# Designing a minibinder for molybdopterin synthase

The target is the catalytic subunit of bacterial molybdopterin synthase, an enzyme of molybdenum cofactor biosynthesis. The site spans a glutamate-rich helix, strands bearing two tryptophans, and nearby loops.

Target sequence: MFSAIVRERIDPAHVLTLIGADQDGASLLFLGVVRDHNDGRSVGGMRYDTYEEMAAEVLSEIVDEAARSAGTDRIATIHRTGELEVGEVSVAIAVSSPHRAQAYDASRYIIEEIKKRLPVWKKERYSDGAEEWVEGRTPRAPDVAHQAPGAPDVAPKADGS

Starting binder, 64 residues in two helices: MERRRLRRKNRRRFRKAKEFVKKMAKESKKSRNLSKKDLKTVENQLKSLDRLEKKTDKKIKKLF

Structure prediction before any mutation:
């Protein structure tokens, strides 16, 4: 298990190298990414402020909880702090497990608990120069129930109905 | 490292963390972001820090 609060850019490929075992048949990566808008306003960037030492301890507890409940300890979670630009990764959660359900359960638990109790605070910098503290927004885990939108690639295009 | 020193350091660390959370809540109130949900988030963060402080203090007591 790995967890960290970092100031450096998060490299998703590197995070994936922190998980995996020969018995694992599934790997999952969740990325929270800085968007170019908030509440209808154009966003130029943001800053996460946190008390890093304590945020790291809270994050470690969250990862430990997820490992126990999902039954895998091949988990890596990295949350960034400091200044971020649009398109940069703010949080990465990587999980590998024997079967995909465990990976989804762990990833969902971690992101939801981060939103509830990780002491991080986001300050948005809007294009007009205004700055506001907002509740942190992290993208949700991928919805695998809708993962095959391309499976019927012939039928939907027939006659443009 | 002596137990009494570690316990004081632990109390100081968590006091600063709780002060940080309260400062952020106050600054967010100035921007009118505070709702019932925001107040619940502040409460959850403080409760998490209180739990961790107690857990860590218990571990420090057992080190010697």
């Amino acid at each position: 298990m790995f967890s960290a609060i970092v100031r450096e850019r998060i490299d998703p490929a590197h995070v994936l190298t922190l998980i995996g075992a020969d018995q694992d048949g599934a790997s999952l990566l969740f990325l929270g990414v800085v968007r170019d808008h908030n509440d209808g306003r154009s966003v130029g960037g943001m800053r996460y402020d946190t008390y890093e030492e304590m945020a790291a301890e809270v994050l470690s507890e969250i990862v430990d909880e997820a490992a126990r409940s999902a039954g895998t300890d091949r988990i890596a979670t990295i949350h960034r702090t400091g200044e971020l630009e649009v398109g940069e990764v703010s949080v990465a959660i990587a999980v590998s497990s024997p079967h995909r359900a465990q990976a989804y359960d762990a990833s969902r638990y971690i992101i939801e608990e981060i939103k509830k109790r990780l002491p991080v605070w986001k300050k948005e910098r809007y294009s007009d120069g205004a700055e506001e503290w907002v509740e942190g927004r992290t993208p949700r885990a991928p919805d695998v129930a809708h993962q095959a939108p391309g499976a019927p690639d012939v039928a939907p295009k027939a006659d443009g109905s | 490292m002596e137990r009494r020193r570690l316990r004081r350091k632990n109390r100081r660390r968590f006091r600063k963390a709780k002060e940080f959370v309260k400062k952020m809540a106050k600054e967010s109130k100035k921007s009118r972001n505070l709702s019932k949900k925001d107040l619940k988030t502040v409460e959850n963060q403080l409760k998490s820090l209180d739990r961790l402080e107690k857990k860590t203090d218990k571990k420090i007591k057992k080190l010697f």

Every structure here is computed rather than measured, as is every gain, loss or tie. Substitutions are always in the binder, and each mutant is compared with the best so far, the working design.

## 1. Phe20Trp, Met24Lys, Lys37Leu, Thr41Gln

In helix 1, Phe20 lies against target Asp49, Thr50, Tyr51 and Trp121, and Met24 against target Trp121 and Trp133. In helix 2, Lys37 and Thr41 make little or no contact. Should we prioritize this mutant?

Result: Yes, predicted binding rises, and it becomes the working design. The larger Trp20 also reaches target Pro119, Lys24 forms a salt bridge with target Asp49, and Leu37 meets target Arg137. Any of these could contribute.

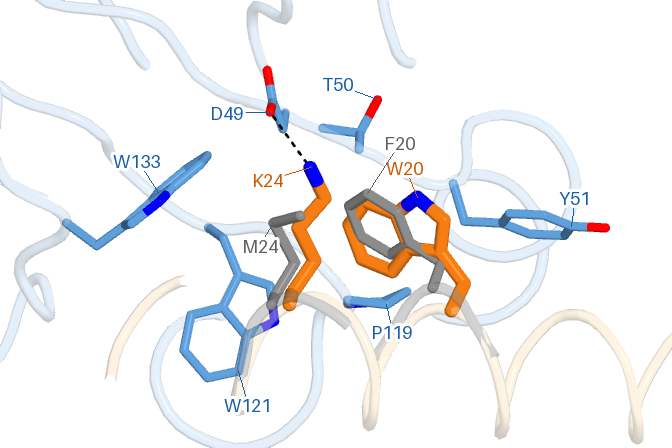
Phe20Trp and Met24Lys near target Asp49, Tyr51, Pro119 and Trp121, with old side chains gray, new ones orange and target residues blue. Each close-up shows one of several predicted models, with close polar atoms joined by dashes; a bond that most other predictions lack is treated as absent in the text.

## 2. Arg32His, Ser48Gly

Arg32, in helix 1, has no lasting contact; Ser48, in helix 2, hydrogen-bonds to target Arg117. What affinity change is expected?

Result: A predicted increase, so both stay. Neither new residue holds the target, but binder Gln41 and Gln45 gain hydrogen bonds to the target's Val120 backbone, suggesting an indirect benefit.

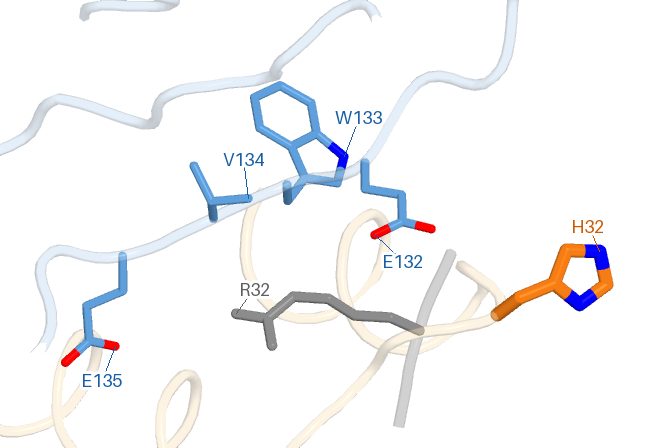
Arg32His near target Glu132, Trp133, Val134 and Glu135.

## 3. Arg13His, Trp20Gln, Ala25Leu, Arg51Val

Arg13 pairs with target Glu53 and Glu57, Trp20 covers the patch around target Tyr51, Ala25 grazes target Trp121, and Arg51 sits near target Arg117. Would these substitutions make a poorer binder?

Result: Yes, a far poorer one is predicted, and they are dropped. No reliable pose emerges; losing both a positive charge and a large ring plausibly unseats helix 1.

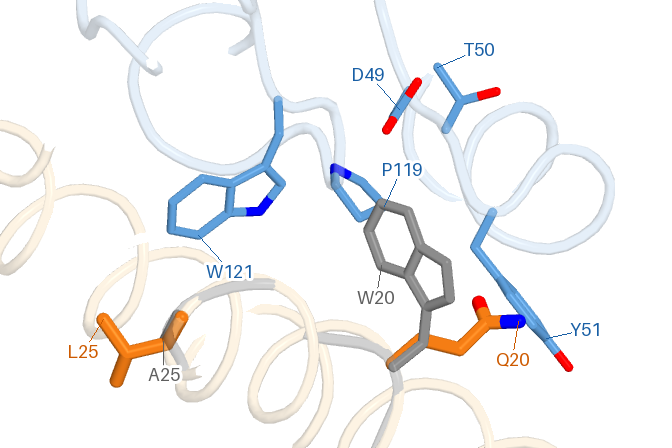
Trp20Gln and Ala25Leu, overlaid on the earlier pose, near target Tyr51, Pro119 and Trp121.

## 4. Gln41Thr

Gln41 hydrogen-bonds to the target's Val120 backbone and rests against target Trp121. Does threonine reduce affinity?

Result: No, computed affinity seems steady, and Gln41 stays. Thr41 only brushes target Lys116, so that hydrogen bond appears dispensable.

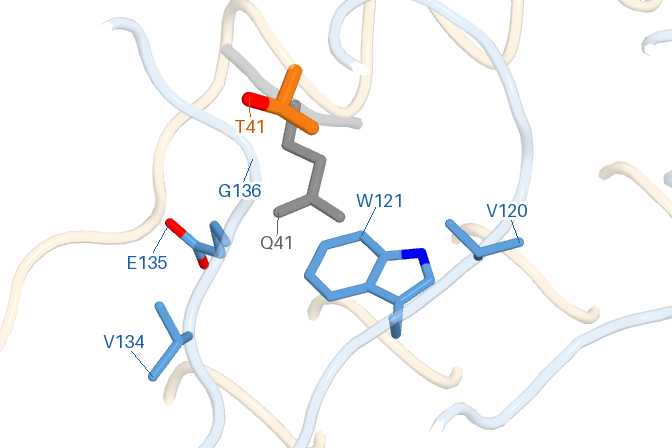
Gln41Thr near target Val120, Trp121 and Glu135.

## 5. Phe14Leu, Gln41Ser

Phe14, in helix 1, rests on target Met54, while Gln41 bonds to target Val120. Is it correct that this mutant outperforms the working design?

Result: No, it falls far short in predicted binding and is discarded. Leu14 still meets target Met54, Ser41 loses the bond, and binder Leu52 leaves target Val58 and Glu61. Since threonine is tolerated at 41, the missing ring is a suspect, though serine may also matter.

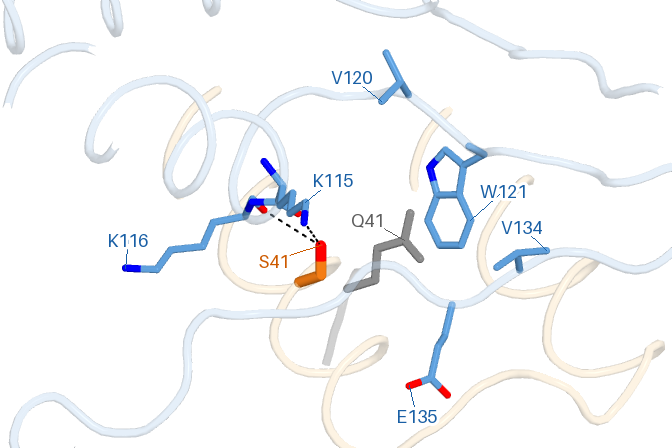
Gln41Ser near target Lys116, Val120 and Trp121.

## 6. Ser31Asp, Val42Ala, Thr56Tyr

Val42, in helix 2, touches target Trp121; Ser31 and Thr56 have no stable partner. How should this mutant rank?

Result: Above the working design in predicted binding, so it takes over. Ala42 retains the contact and Asp31 makes none. Tyr56 lies against target Glu57 and hydrogen-bonds to it, so its longer reach may explain the gain.

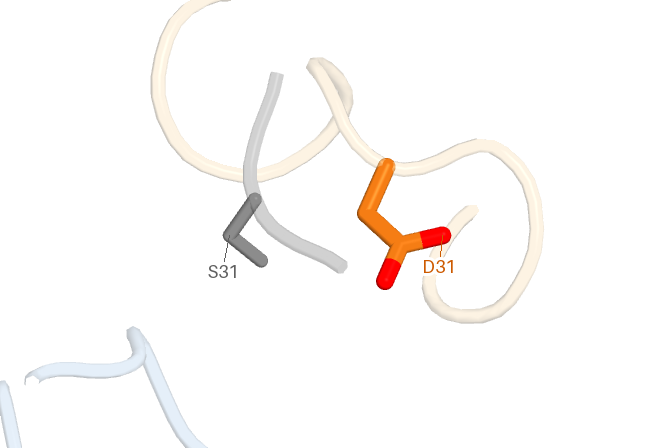
Ser31Asp, with the old binder overlaid on the new pose and no target residue close enough to draw.

## 7. Ala17Ser, Glu27Asp, Leu37Phe

Ala17 nestles against target Tyr51 and Met54, while Glu27 and Leu37 skim target Trp133 and Glu135, respectively. Does this mutant deserve priority?

Result: No, predicted binding falls, and we set it aside. Ser17 and Asp27 keep the same neighbors, and Phe37 meets target Glu135 and Arg140. A hydroxyl at 17 may be costly in such nonpolar surroundings.

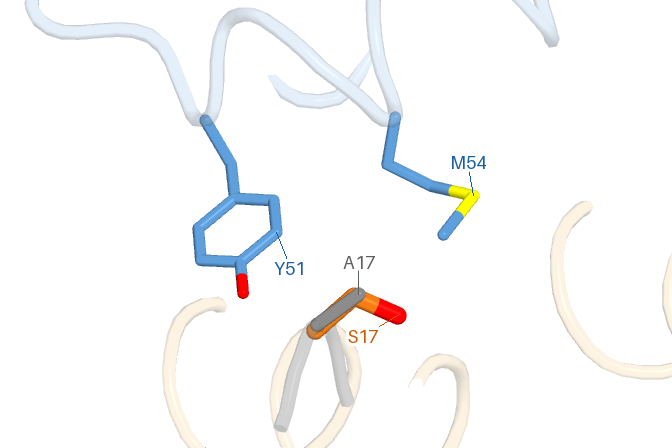
Ala17Ser beside target Tyr51 and Met54.

## 8. Ala25Glu, Ser28Ala, Leu34Gly

Ala25 contacts target Trp121, Ser28 contacts target Trp121 and Trp133, and Leu34, in the binder's loop, grazes the latter. What should happen to affinity?

Result: It is predicted to increase, and all three carry forward. Ala28 keeps both tryptophans, Glu25 and Gly34 make little or no contact, and binder His32 gains a hydrogen bond to the target's Trp133 backbone. A methyl may suit the rings better, or glycine may ease the turn.

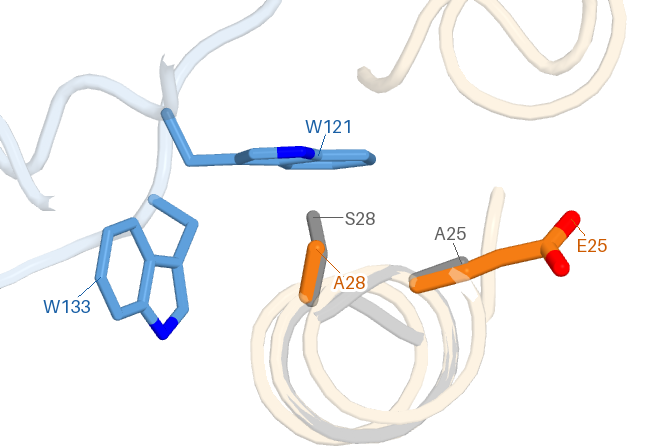
Ser28Ala and Ala25Glu near target Trp121 and Trp133.

## 9. Asp38Tyr, Leu49Tyr

In helix 2, Asp38 touches target Glu135, and Leu49 touches target Met54. Suppose both are tyrosine: does binding suffer?

Result: Yes, modelled binding weakens, so neither is kept. Tyr38 meets target Trp121, and Tyr49 reaches target Pro119 while binder Trp20 loses it, which suggests crowding.

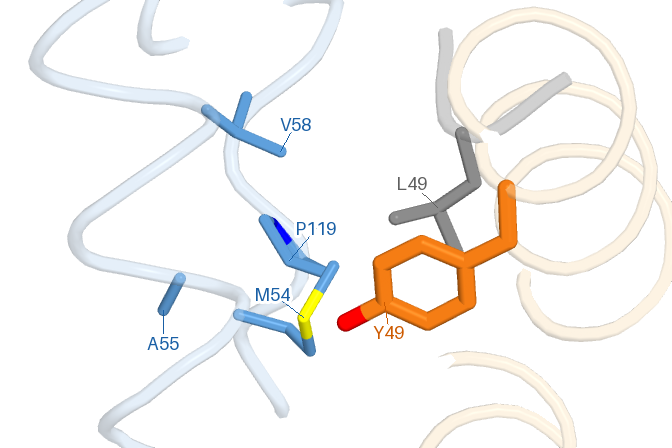
Leu49Tyr near target Met54, Val58 and Pro119.

## 10. Val21Leu, Glu25Trp, Gln45Ile

Val21 and Glu25 lightly touch target Trp121. Gln45 hydrogen-bonds to that residue and to the target backbone at Leu118 and Val120. Do these substitutions reduce affinity?

Result: Yes, computed affinity seems to drop sharply, and they are rejected. The binder shifts, with Leu21 against target Trp121 and Ile45 touching only target Pro119. Isoleucine's side chain cannot hydrogen-bond, a likely cause.

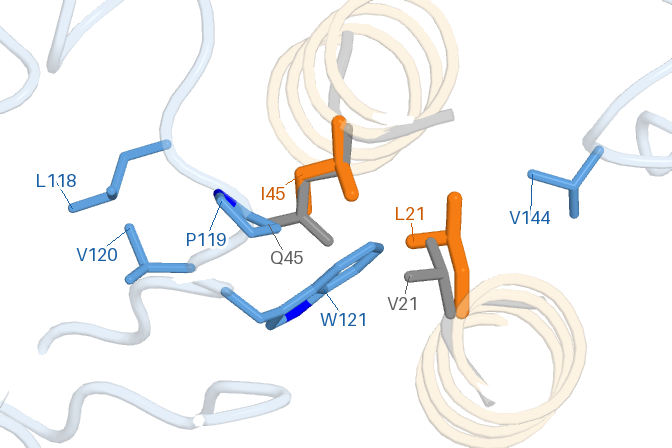
Gln45Ile and Val21Leu near target Leu118 to Trp121, with the old binder overlaid on the new pose.

## 11. Phe14Ile

Phe14 leans on target Met54. Can we say that isoleucine outperforms it?

Result: No, it is predicted to underperform, and Phe14 remains. Ile14 scarcely reaches target Met54, and binder Leu52 loses target Glu57 and Val58, although other contacts appear. The ring probably fills this space better.

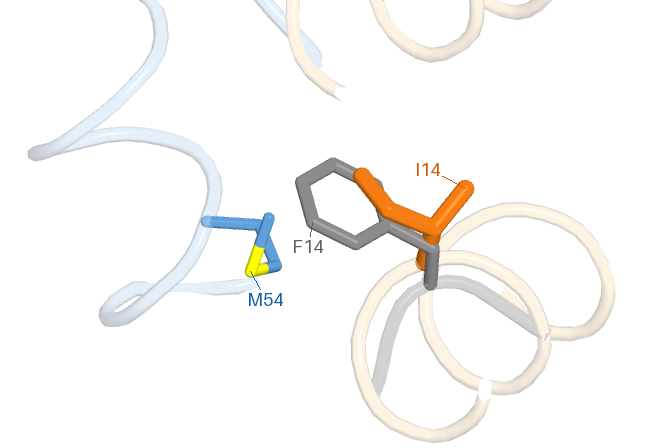
Phe14Ile beside target Met54.

## 12. Leu39Glu

Leu39, early in helix 2, has no persistent target contact. Where does this mutant rank?

Result: Higher in predicted binding, making it the working design. Glu39 has no target partner either, but binder His32 and Ser35 gain contacts with target Glu135. The effect seems indirect, and the contacts do not reveal its cause.

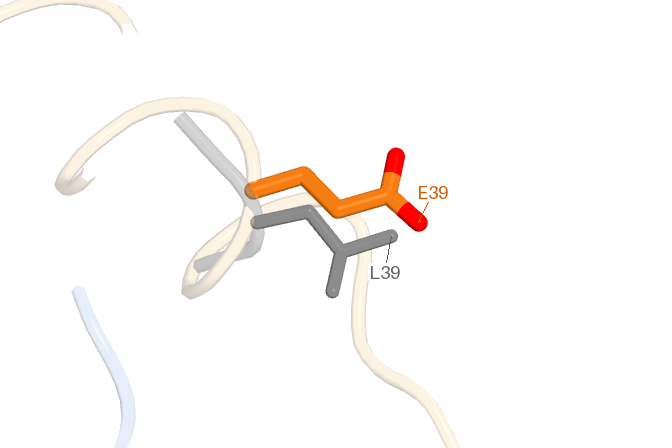
Leu39Glu, with no target residue close enough to draw.

## 13. Arg13Lys, Lys24Phe, His32Lys

Arg13 pairs with target Glu53 and Glu57, Lys24 pairs with target Asp49, and His32 engages target Trp133 and Glu135. Should we put this mutant first?

Result: No, predicted binding falls steeply, and we pass it over. Lys13 keeps only the salt bridge to target Glu57, Phe24 preserves packing without the charge, and Lys32 lets go. These polar losses may add up.

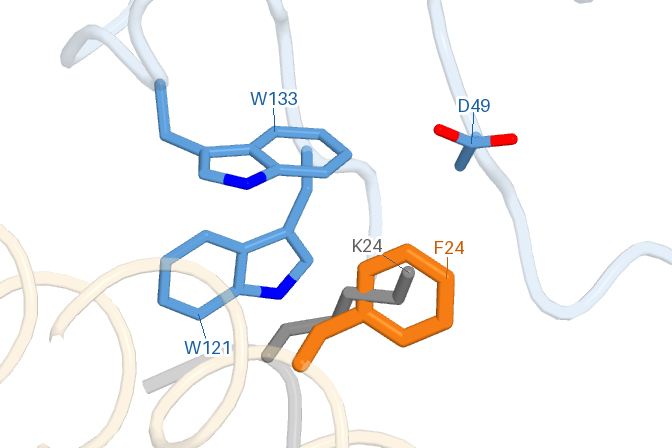
Lys24Phe near target Asp49, Trp121 and Trp133.

## 14. Lys16Arg, Glu27Leu, Gln45Arg, Arg51Glu

Lys16 grazes target Tyr51, Glu27 touches target Trp133, Gln45 fits along target Arg117 to Trp121, and Arg51 pairs with target Glu65. What affinity change do we expect?

Result: A large predicted decrease, so the working design stands. Arg16 and Leu27 keep their neighbors, while Glu51 loses the salt bridge. Arg45 adds backbone hydrogen bonds but gives up target Pro119 and Trp121, perhaps because it is too long for glutamine's place.

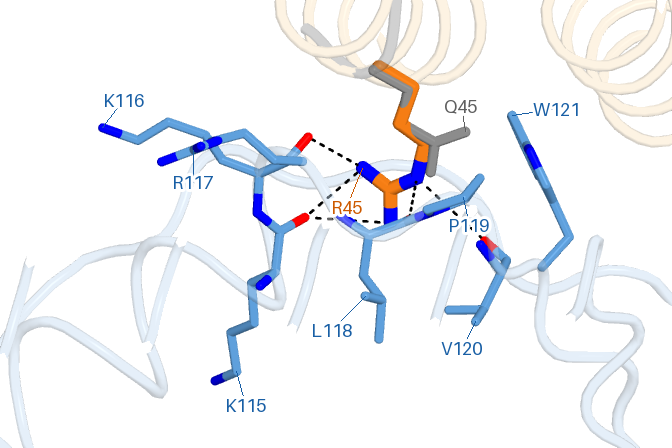
Gln45Arg along target Lys115 to Trp121.

## 15. Trp20Phe, His32Lys, Tyr56Lys

Trp20 covers the patch including target Pro119 and Trp121; His32 and Tyr56 hydrogen-bond to target Trp133 and Glu57, respectively. Would this be a poorer binder?

Result: Yes, by prediction, and it is not adopted. Phe20 misses target Pro119 and Trp121, and Lys32 merely brushes target Glu132. A salt bridge from Lys56 to target Glu57 apparently cannot compensate.

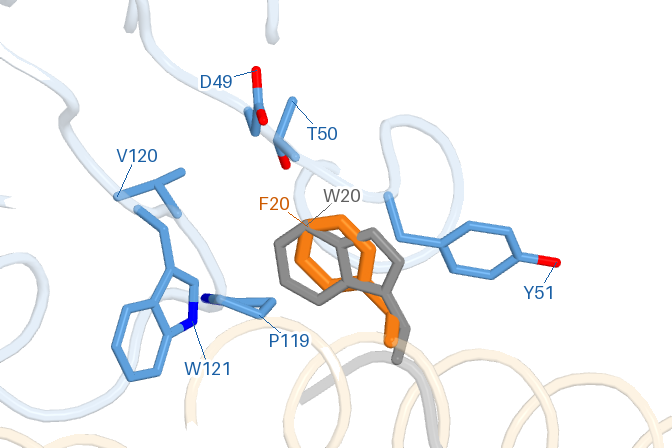
Trp20Phe near target Tyr51, Pro119 and Trp121.

## 16. Lys9Arg

Lys9, in helix 1, makes no sustained target contact. Does arginine lower affinity?

Result: No, predicted affinity seems unchanged, and Lys9 stays. Arg9 is equally unengaged and keeps the charge, which likely explains the tie.

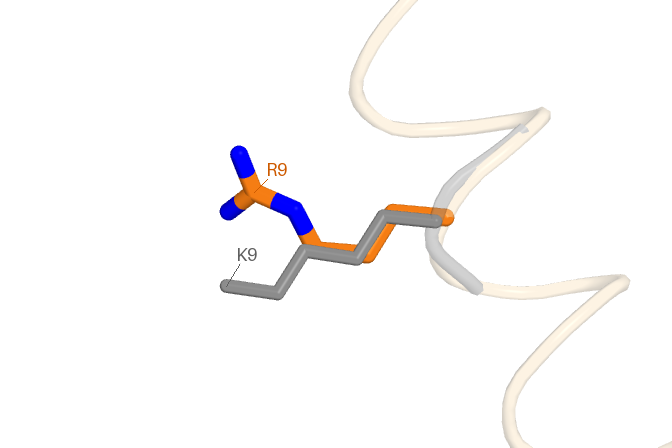
Lys9Arg, with no target residue close enough to draw.

## What this target wants

The best design overall is mutant 12, predicted to bind far better than the start, with a confidently modelled interface.

Final sequence: MERRRLRRKNRRRFRKAKEWVKKKEKEAKKDHNGSKLDEKQAENQLKGLDRLEKKYDKKIKKLF

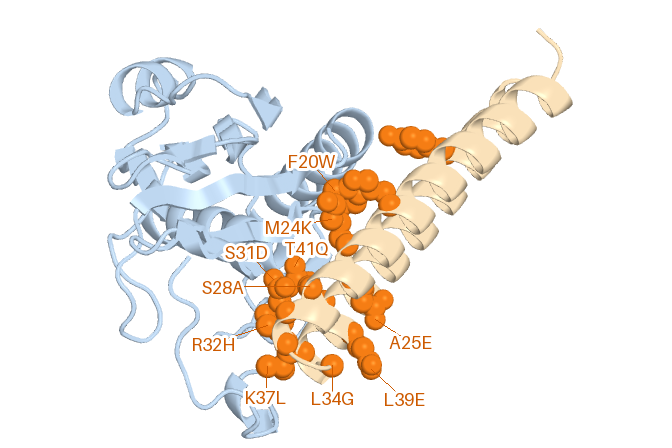
The final complex, target pale blue and binder pale orange, with side chains that differ from the start as orange spheres.

At the center, the predictions favor binder Gln45, whose amide bonds to the target backbone and Trp121, and a broad Trp20 ring reaching from target Tyr51 to Pro119. They favor binder Phe14, Ala17 and Leu49 around target Met54, and accommodate small Ala28 and Ala42 against the target's tryptophans.

Around the edge, they favor positive charges facing acids: binder Arg13 with target Glu53 and Glu57, Lys24 with target Asp49, and Arg51 with target Glu65. Binder His32 and Tyr56 supply rings that also hydrogen-bond, and Glu39 helps without direct contact.

The predictions argue against replacing binder Gln45, shrinking the rings at 14 and 20, adding polarity at 17 or bulk at 49, and placing lysine at 32. Of these warnings, only the one at 14 rests on an isolated substitution; the others are inferred from combinations.